Client: The target is a bacterial secondary thiamine-phosphate synthase enzyme.

Target sequence: MRMHYEEIELSTGTGVALHDITLQLQDLLARQGLQNGFLLVSSQHTTTALTINENESRLLDDLRLFLHRLAPPGDAYLHNDIHLRDCPPGEPKNAHAHLGAMMLGSSEAIPVEQGQLVLGEWQSLMLVELDGPRERRVAVRLVGE

Starting binder: NEKVAEVVKEILKVMTDPRQRVKALLLAIRFFAKKEGISAEEVIKAAAKVAREEGYGEYTEEELRKLFEESQ

In silico complex, binder last:
Amino acid sequence: MRMHYEEIELSTGTGVALHDITLQLQDLLARQGLQNGFLLVSSQHTTTALTINENESRLLDDLRLFLHRLAPPGDAYLHNDIHLRDCPPGEPKNAHAHLGAMMLGSSEAIPVEQGQLVLGEWQSLMLVELDGPRERRVAVRLVGE
Amino acid sequence: NEKVAEVVKEILKVMTDPRQRVKALLLAIRFFAKKEGISAEEVIKAAAKVAREEGYGEYTEEELRKLFEESQ
């Protein structure tokens, strides 16, 4: 049994943008030679999320519309009262992105068998950027043999 | 077991979603239980001890055993 830590770095798209990282994770498995075990994948930022779902463009647009309806960027949010907070200069008004991240979740555990991620045919692991564009990191831990 | 403890500590540190954290703990129990000399019960006991030490008292031996049996 061994454990390996690696980070995936990516430049994200504007606003709400989904980035399929399934192939990068498969490449990481291949480079490390992990045959059986599991991955622990975690977002390192409060305005990004992780999800396993279908990577289909119209569905991803539906997610953007859903999040906009649920937490509109232009609404009044207490977190956006930056003058009432002890925060750095230039703090963004992005409470909607934090709320989106909380709803979607920030970590995924994925089984590995015979060197492959155990995912259904229509499942992709996607990083959900909620306040882009940004430079983001996704932490990946491989556990197994 | 030192390896079990190392893996469980890492899961508790990085898996912030409770449902995914439970999934990861069960994957770890299953993985270690396949090894010679480490029973699922031994892995569950070690995991529960680490969880208590790390402030996750909800992951008792009884709870982990229940979840593991239900996942079989």
């Amino acid at each position: 049994m061994r454990m390996h830590y690696e980070e995936i770095e990516l430049s994200t798209g504007t606003g709400v943008a989904l980035h399929d990282i399934t192939l990068q994770l498969q490449d990481l498995l291949a480079r490390q030679g992990l045959q059986n075990g599991f991955l622990l994948v975690s977002s390192q930022h409060t305005t990004t999320a992780l999800t396993i779902n279908e990577n289909e463009s119209r569905l991803l647009d539906d997610l953007r519309l859903f999040l906009h309806r649920l937490a509109p960027p232009g609404d009044a949010y207490l977190h956006n009262d930056i003058h009432l907070r002890d925060c750095p200069p230039g703090e963004p008004k992005n409470a909607h992105a934090h709320l989106g991240a909380m709803m979607l979740g920030s970590s995924e555990a994925i089984p590995v068998e015979q060197g492959q991620l155990v995912l259904g045919e229509w499942q992709s692991l996607m990083l959900v950027e909620l306040d882009g564009p940004r430079e983001r990191r996704v932490a990946v831990r491989l556990v197994g043999e | 077991n030192e390896k079990v403890a190392e893996v469980v500590k890492e899961i508790l540190k990085v898996m912030t979603d409770p449902r995914q954290r439970v999934k990861a703990l069960l994957l770890a129990i299953r993985f270690f239980a396949k090894k010679e000399g480490i029973s699922a019960e031994e892995v569950i006991k070690a995991a529960a001890k680490v969880a208590r030490e790390e402030g996750y008292g909800e992951y008792t031996e009884e709870e982990l055993r229940k979840l593991f049996e239900e996942s079989q």

Consultant: However plausible they seem, the structures and binding effects here are all computed, not measured.

Client: What does the first step, p.Gln20His in the binder's second helix, do?

Consultant: It is expected to hurt badly. Gln20 hydrogen-bonds to the target's Glu108 and Ala109 backbone. Histidine keeps the Glu108 bond but trades the other for the target's Ser107 backbone. Its rigid ring probably fits this strand less well than the flexible amide, so Gln20 stays.

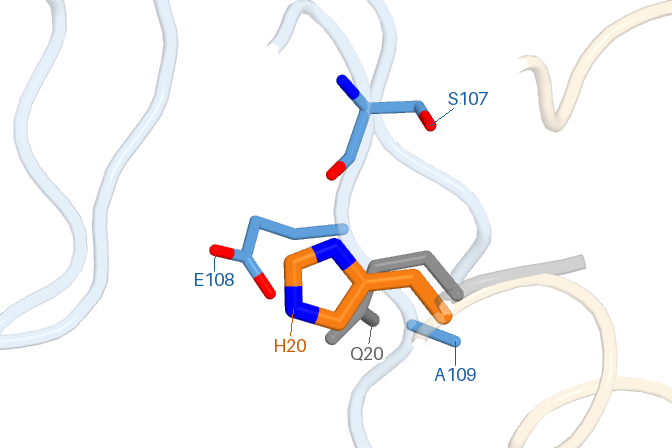
The p.Gln20His edit beside target Ser107, Glu108 and Ala109, with the old side chain gray, the new one orange and target residues blue. Throughout, dashed lines are the polar contacts of just the one model drawn; a bond that most other predictions lack is treated as absent in the text.

Client: And p.Ala28Leu, further along that helix?

Consultant: That is inferior by the score and is dropped. Either side chain rests against the target's Phe38, but with leucine, binder Ile11 loses its contact with that ring. The extra bulk may crowd out a useful neighbour.

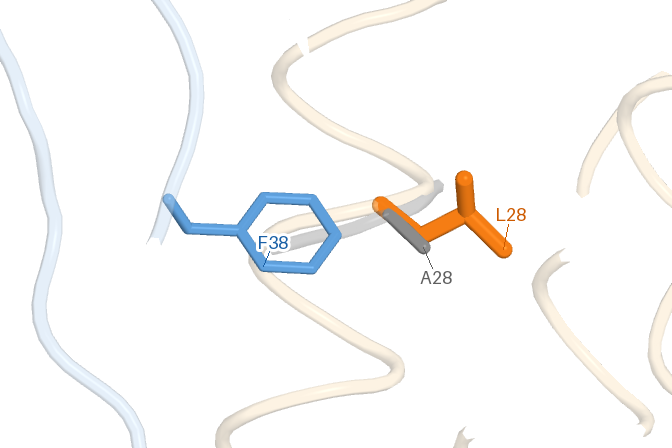
The p.Ala28Leu edit beside target Phe38.

Client: What about p.Lys23Arg/p.Phe32Asp/p.Lys35Arg, all in helix 2?

Consultant: The set is far inferior by the score. Arg23 loses lysine's hydrogen bond to the target's Ala109 backbone. Asp32 still meets target Met1, but offers that oily side chain a charge in place of a ring. Arg35 reaches target Met1 and Glu145, while binder Lys3 and Glu6 lose their contacts. No single edit can be blamed.

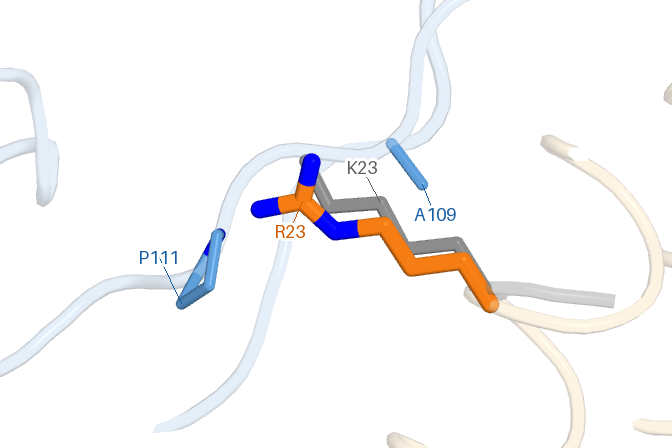
The p.Lys23Arg edit near target Ala109 and Pro111.

Client: How does p.Lys23Met fare alone?

Consultant: It is expected to hurt, so the starting sequence remains the working design. Methionine has no amino group to donate to the target's Ala109 backbone and only grazes that residue. Binder Gln20 also loses its hydrogen bonds to target Glu108 and Ala109, suggesting that Lys23 helps hold this polar patch together.

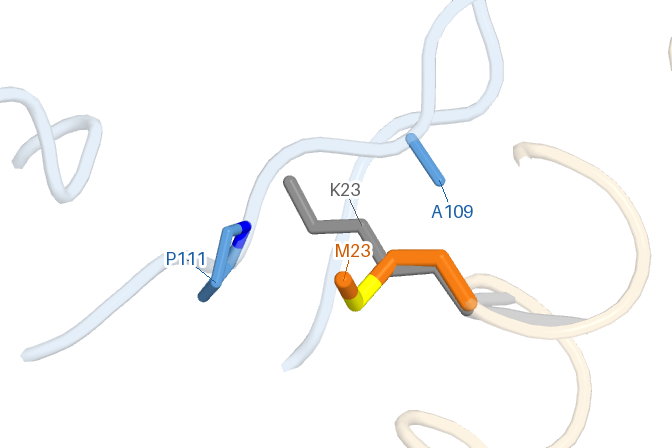
The p.Lys23Met edit near target Ala109 and Pro111.

Client: What about p.Lys35Tyr, late in helix 2?

Consultant: This is expected to help, and it enters the working design. Lysine only brushes the target's Met1, whereas tyrosine lies against target Asn36 and hydrogen-bonds to it. The binder's neighbouring Glu36 also settles onto target Met1 and bonds to its backbone, though it approaches the like-charged target Glu145. A ring with a polar tip seems to anchor this end of the helix.

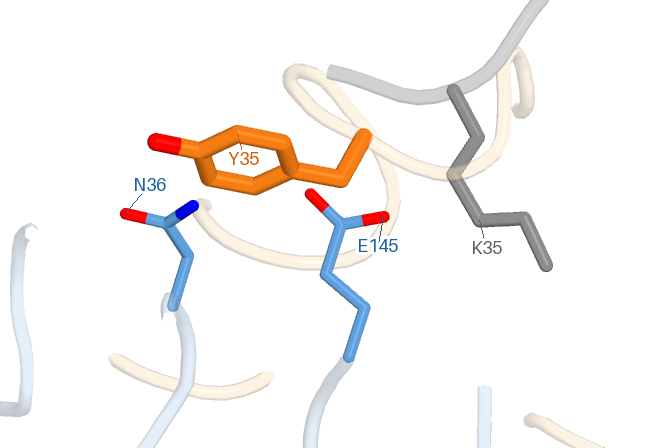
The p.Lys35Tyr edit near target Asn36 and Glu145, with the old binder laid onto the new pose.

Client: And p.Val14Tyr/p.Tyr35Asn/p.Glu36Lys?

Consultant: That combination is inferior by the score and is set aside. In helix 1, Tyr14 hydrogen-bonds to target Arg141 but gives up valine's packing against target Leu40. Asn35 loses the hold on target Asn36. Lys36 forms a salt bridge with target Glu145 but drops the bond to the target's Met1 backbone. Better charge pairing apparently cannot cover those losses.

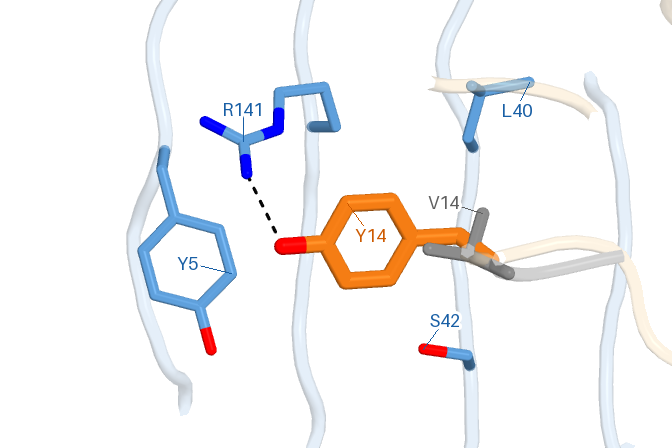
The p.Val14Tyr edit among target Tyr5, Leu40, Ser42 and Arg141.

Client: What does p.Lys66Arg do in helix 4?

Consultant: It is about level by the score, and Lys66 stays. Neither side chain makes lasting contact with the target, and the positive charge is preserved.

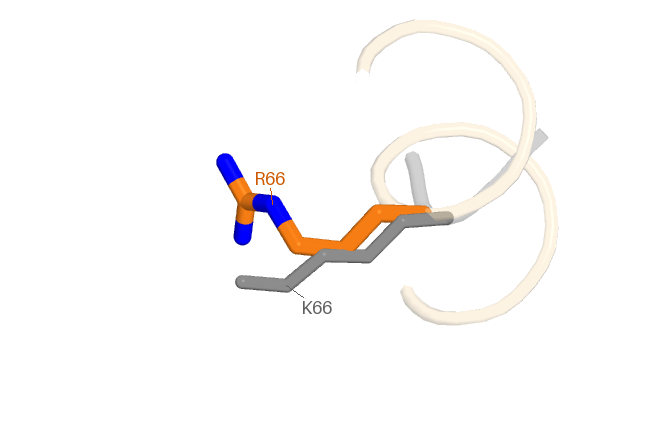
The p.Lys66Arg edit, with no target residue close enough to draw.

Client: How about p.Thr16Ser/p.Gln20Trp/p.Phe31Leu?

Consultant: Together they are expected to hurt greatly, and none is kept. Ser16, in the loop between the first two helices, preserves the hydrogen bond to target Ser106. Trp20 leans on target Glu108 without glutamine's hydrogen bonds. Leu31 shifts from the target's Asn36 and Glu145 toward its Phe38 and Val143, and binder Lys3 and Val7 lose target Met1. The first step makes losing Gln20 a likely contributor, but its share is unknown.

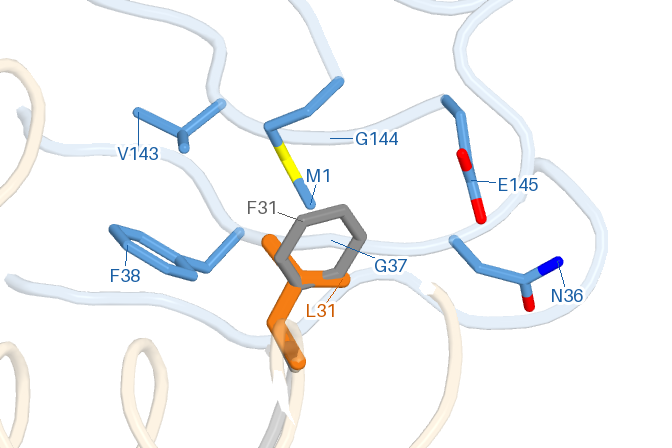
The p.Phe31Leu edit among target Met1, Asn36, Gly37, Phe38, Val143, Gly144 and Glu145.

Client: And p.Lys3Glu/p.Val14Met/p.Asp17Ser?

Consultant: This step is superior by the score, and all three edits join Tyr35 in the working design. Met14 keeps valine's contacts with target Leu40 and Arg141 and extends to Ala139 and Val140, as a long, flexible side chain can across a sheet. Glu3, early in helix 1, still meets target Met1, and loop residue 17 only skims target Ser107 before and after. Binder Thr16 gains a hydrogen bond to Ser107, and binder Lys13 no longer sits near the like-charged Arg141. Methionine's reach is a plausible explanation, but it is not tested alone.

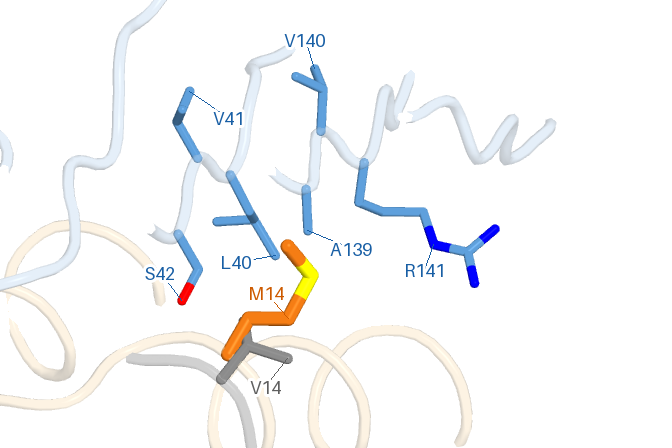
The p.Val14Met edit among target Leu40, Val41, Ser42, Ala139, Val140 and Arg141.

Client: What comes of p.Glu3Phe/p.Met15Ile/p.Ala24Thr?

Consultant: By the score it is far inferior, so the working design stands. The loop's Met15 spans target Leu40, Ser107, Glu108 and Ala109, while the shorter, branched isoleucine reaches only Leu40. Thr24 in helix 2 now presses on Ala109, and binder Gln20 loses its packing against Ser107 and Glu108. Phe3 spreads over the target's Met1 to Met3, but that seemingly cannot offset the disturbance around the loop.

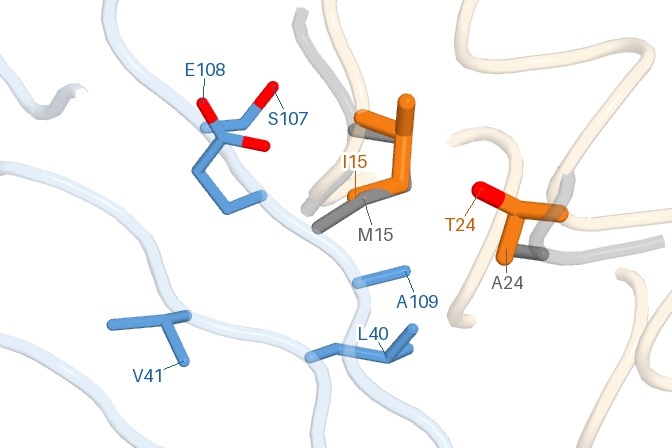
The p.Met15Ile/p.Ala24Thr edits near target Leu40, Val41, Ser107, Glu108 and Ala109.

Client: What about p.Val7Asn in helix 1?

Consultant: It is expected to hurt, and Val7 stays. Valine sits against the target's hydrophobic Met1 and Val143; asparagine leaves Val143 for target Met3, and nearby contacts rearrange. An amide probably pays to shed water here, with no hydrogen bond to the target in return.

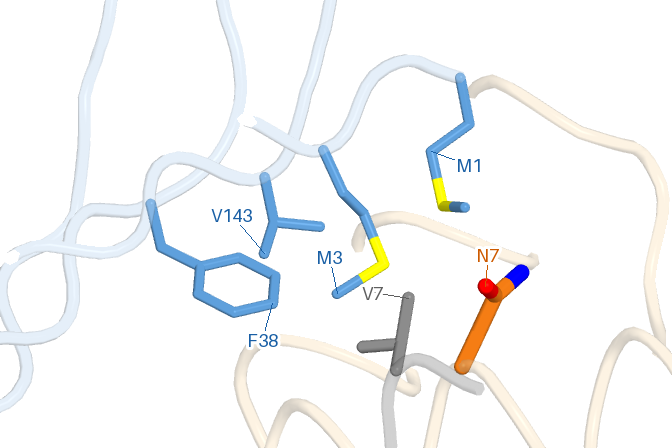
The p.Val7Asn edit among target Met1, Met3, Phe38 and Val143.

Client: And p.Leu27Ile/p.Phe31Tyr/p.Tyr35Phe, along helix 2?

Consultant: They are expected to make little difference and are not carried forward. Ile27 covers the same target Phe38, Ala109 and Pro111 as leucine. Tyr31 keeps phenylalanine's contacts and adds Phe38. Phe35 stays against target Asn36 but loses tyrosine's hydrogen bonds to it and to target Glu113, while binder Lys23 gains a salt bridge with target Glu108. Gains and losses may cancel.

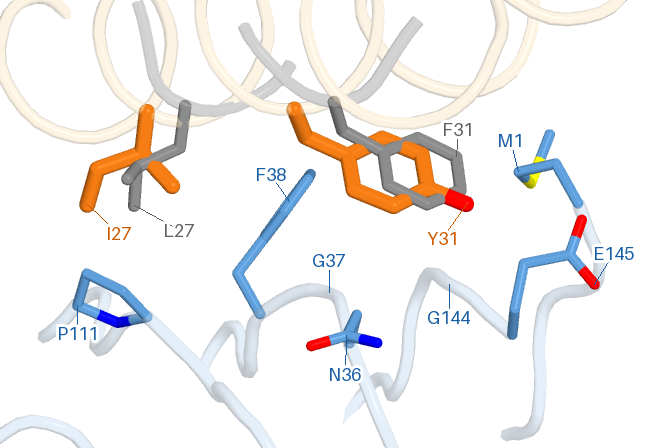
The p.Leu27Ile/p.Phe31Tyr edits near target Met1, Asn36, Gly37, Phe38, Pro111, Gly144 and Glu145.

Client: How does p.Met14Val/p.Leu27His/p.Tyr35Asp compare?

Consultant: It is far inferior by the score and is discarded. Val14 cannot reach the target's Ala139 and Val140, and Asp35 hardly meets target Asn36. His27 retains leucine's partners but puts a polar ring on a hydrophobic patch, and binder Gln20 loses its bond to the target's Ala109 backbone. Any of these could contribute.

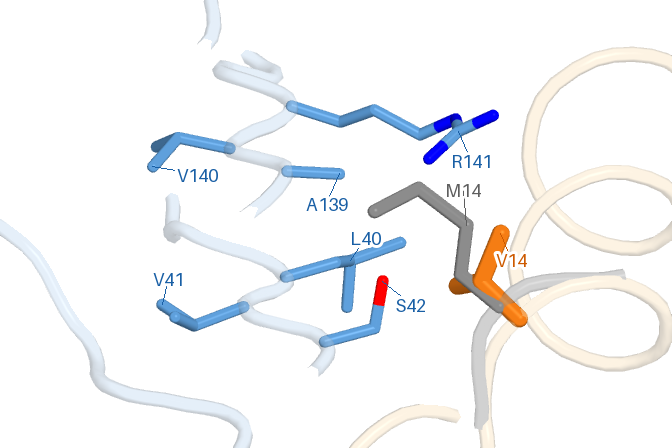
The p.Met14Val edit among target Leu40, Val41, Ser42, Ala139, Val140 and Arg141.

Client: What about p.Glu6Ser/p.Glu10Leu/p.Leu27Lys?

Consultant: That is expected to hurt severely, and the working design is unchanged. In helix 1, residue 6 remains marginal, while Leu10 keeps glutamate's packing but loses the salt bridge to target Arg141. Lys27 brings a charge onto the target's Phe38 and Pro111, and binder Gln20 loses its hydrogen bonds. Removing a paired charge and adding one on a nonpolar surface probably outweighs a new salt bridge from binder Lys34 to target Glu113.

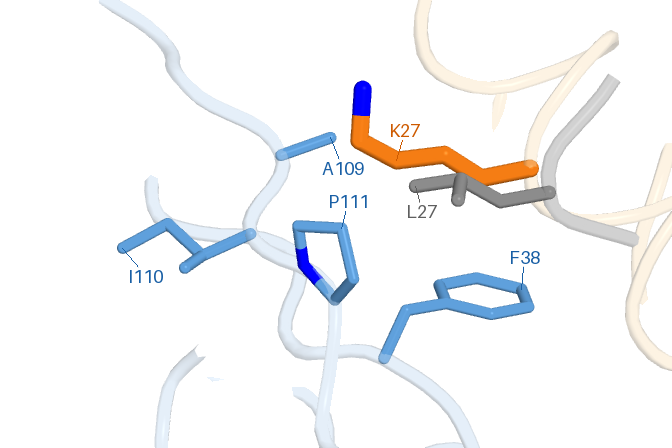
The p.Leu27Lys edit beside target Phe38, Ala109, Ile110 and Pro111.

Client: And p.Glu36Met in helix 2?

Consultant: The score is essentially unchanged, so Glu36 stays. Methionine still lies against target Met1 and removes the like-charge pairing with target Glu145, but forfeits the hydrogen bond to Met1's backbone. It looks like an even trade.

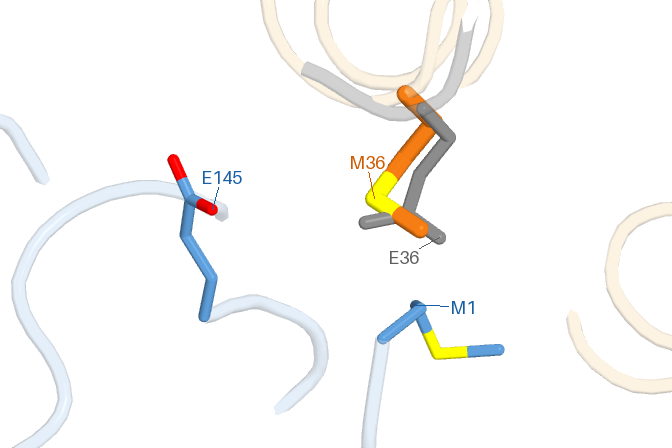
The p.Glu36Met edit near target Met1 and Glu145.

Client: What does p.Ile11Val/p.Ala28Leu/p.Phe31Ile do?

Consultant: It is expected to hurt and is not adopted. Ile11 in helix 1 rests on target Phe38 and Leu40, whereas valine scarcely reaches Leu40. Leu28 still meets Phe38, and Ile31 gains that ring but loses target Asn36 and Gly144. Redistributing bulk around Phe38 seems to spoil the fit, consistent with p.Ala28Leu alone.

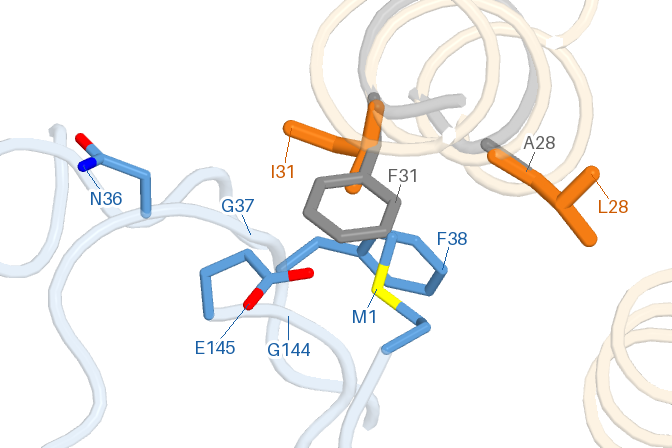
The p.Ala28Leu/p.Phe31Ile edits near target Met1, Asn36, Gly37, Phe38, Gly144 and Glu145.

Client: Which design is best overall?

Consultant: The one carrying p.Lys3Glu/p.Val14Met/p.Asp17Ser/p.Lys35Tyr. It is far superior to the start by the score, and its interface is predicted with confidence.

Final binder: NEEVAEVVKEILKMMTSPRQRVKALLLAIRFFAKYEGISAEEVIKAAAKVAREEGYGEYTEEELRKLFEESQ

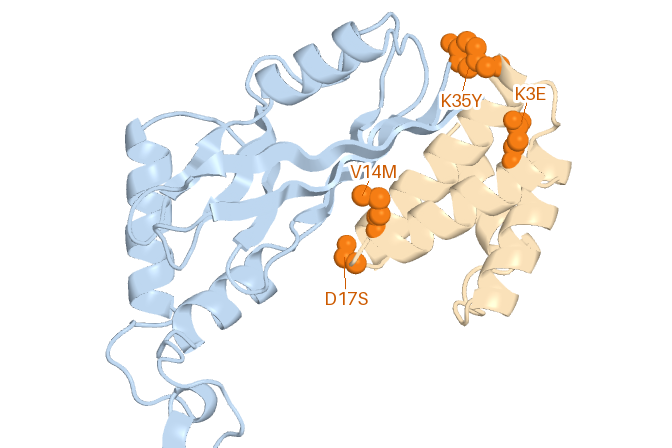
The whole final complex, with the target pale blue, the binder pale orange and side chains that differ from the start as orange spheres.

Client: So what does this target want from a binder?

Consultant: The predictions favor a closely fitted hydrophobic centre. That means binder Val7 against target Met1 and Val143, Ile11 over target Phe38 and Leu40, and an aliphatic residue at 27 on target Phe38, Ala109 and Pro111. Binder position 28 does best small and 31 aromatic, while flexible methionines at 14 and 15 reach from target Leu40 to the neighbouring strands.

Around that centre, they favor polar anchors: binder Gln20 and Lys23 bonding to the target's Ala109 backbone, Thr16 to target Ser106 and Ser107, Glu10 paired with target Arg141, and an aromatic residue at 35 against target Asn36. The evidence is most direct for binder positions 7, 20, 23, 28 and 35, each edited alone; the rest comes from combined steps and modelled contacts.

They disfavor polar or charged side chains on the hydrophobic patches, extra bulk at binder position 28, shorter side chains at 11, 14 and 15, and replacements that break the hydrogen bonds to the target's Ala109 backbone.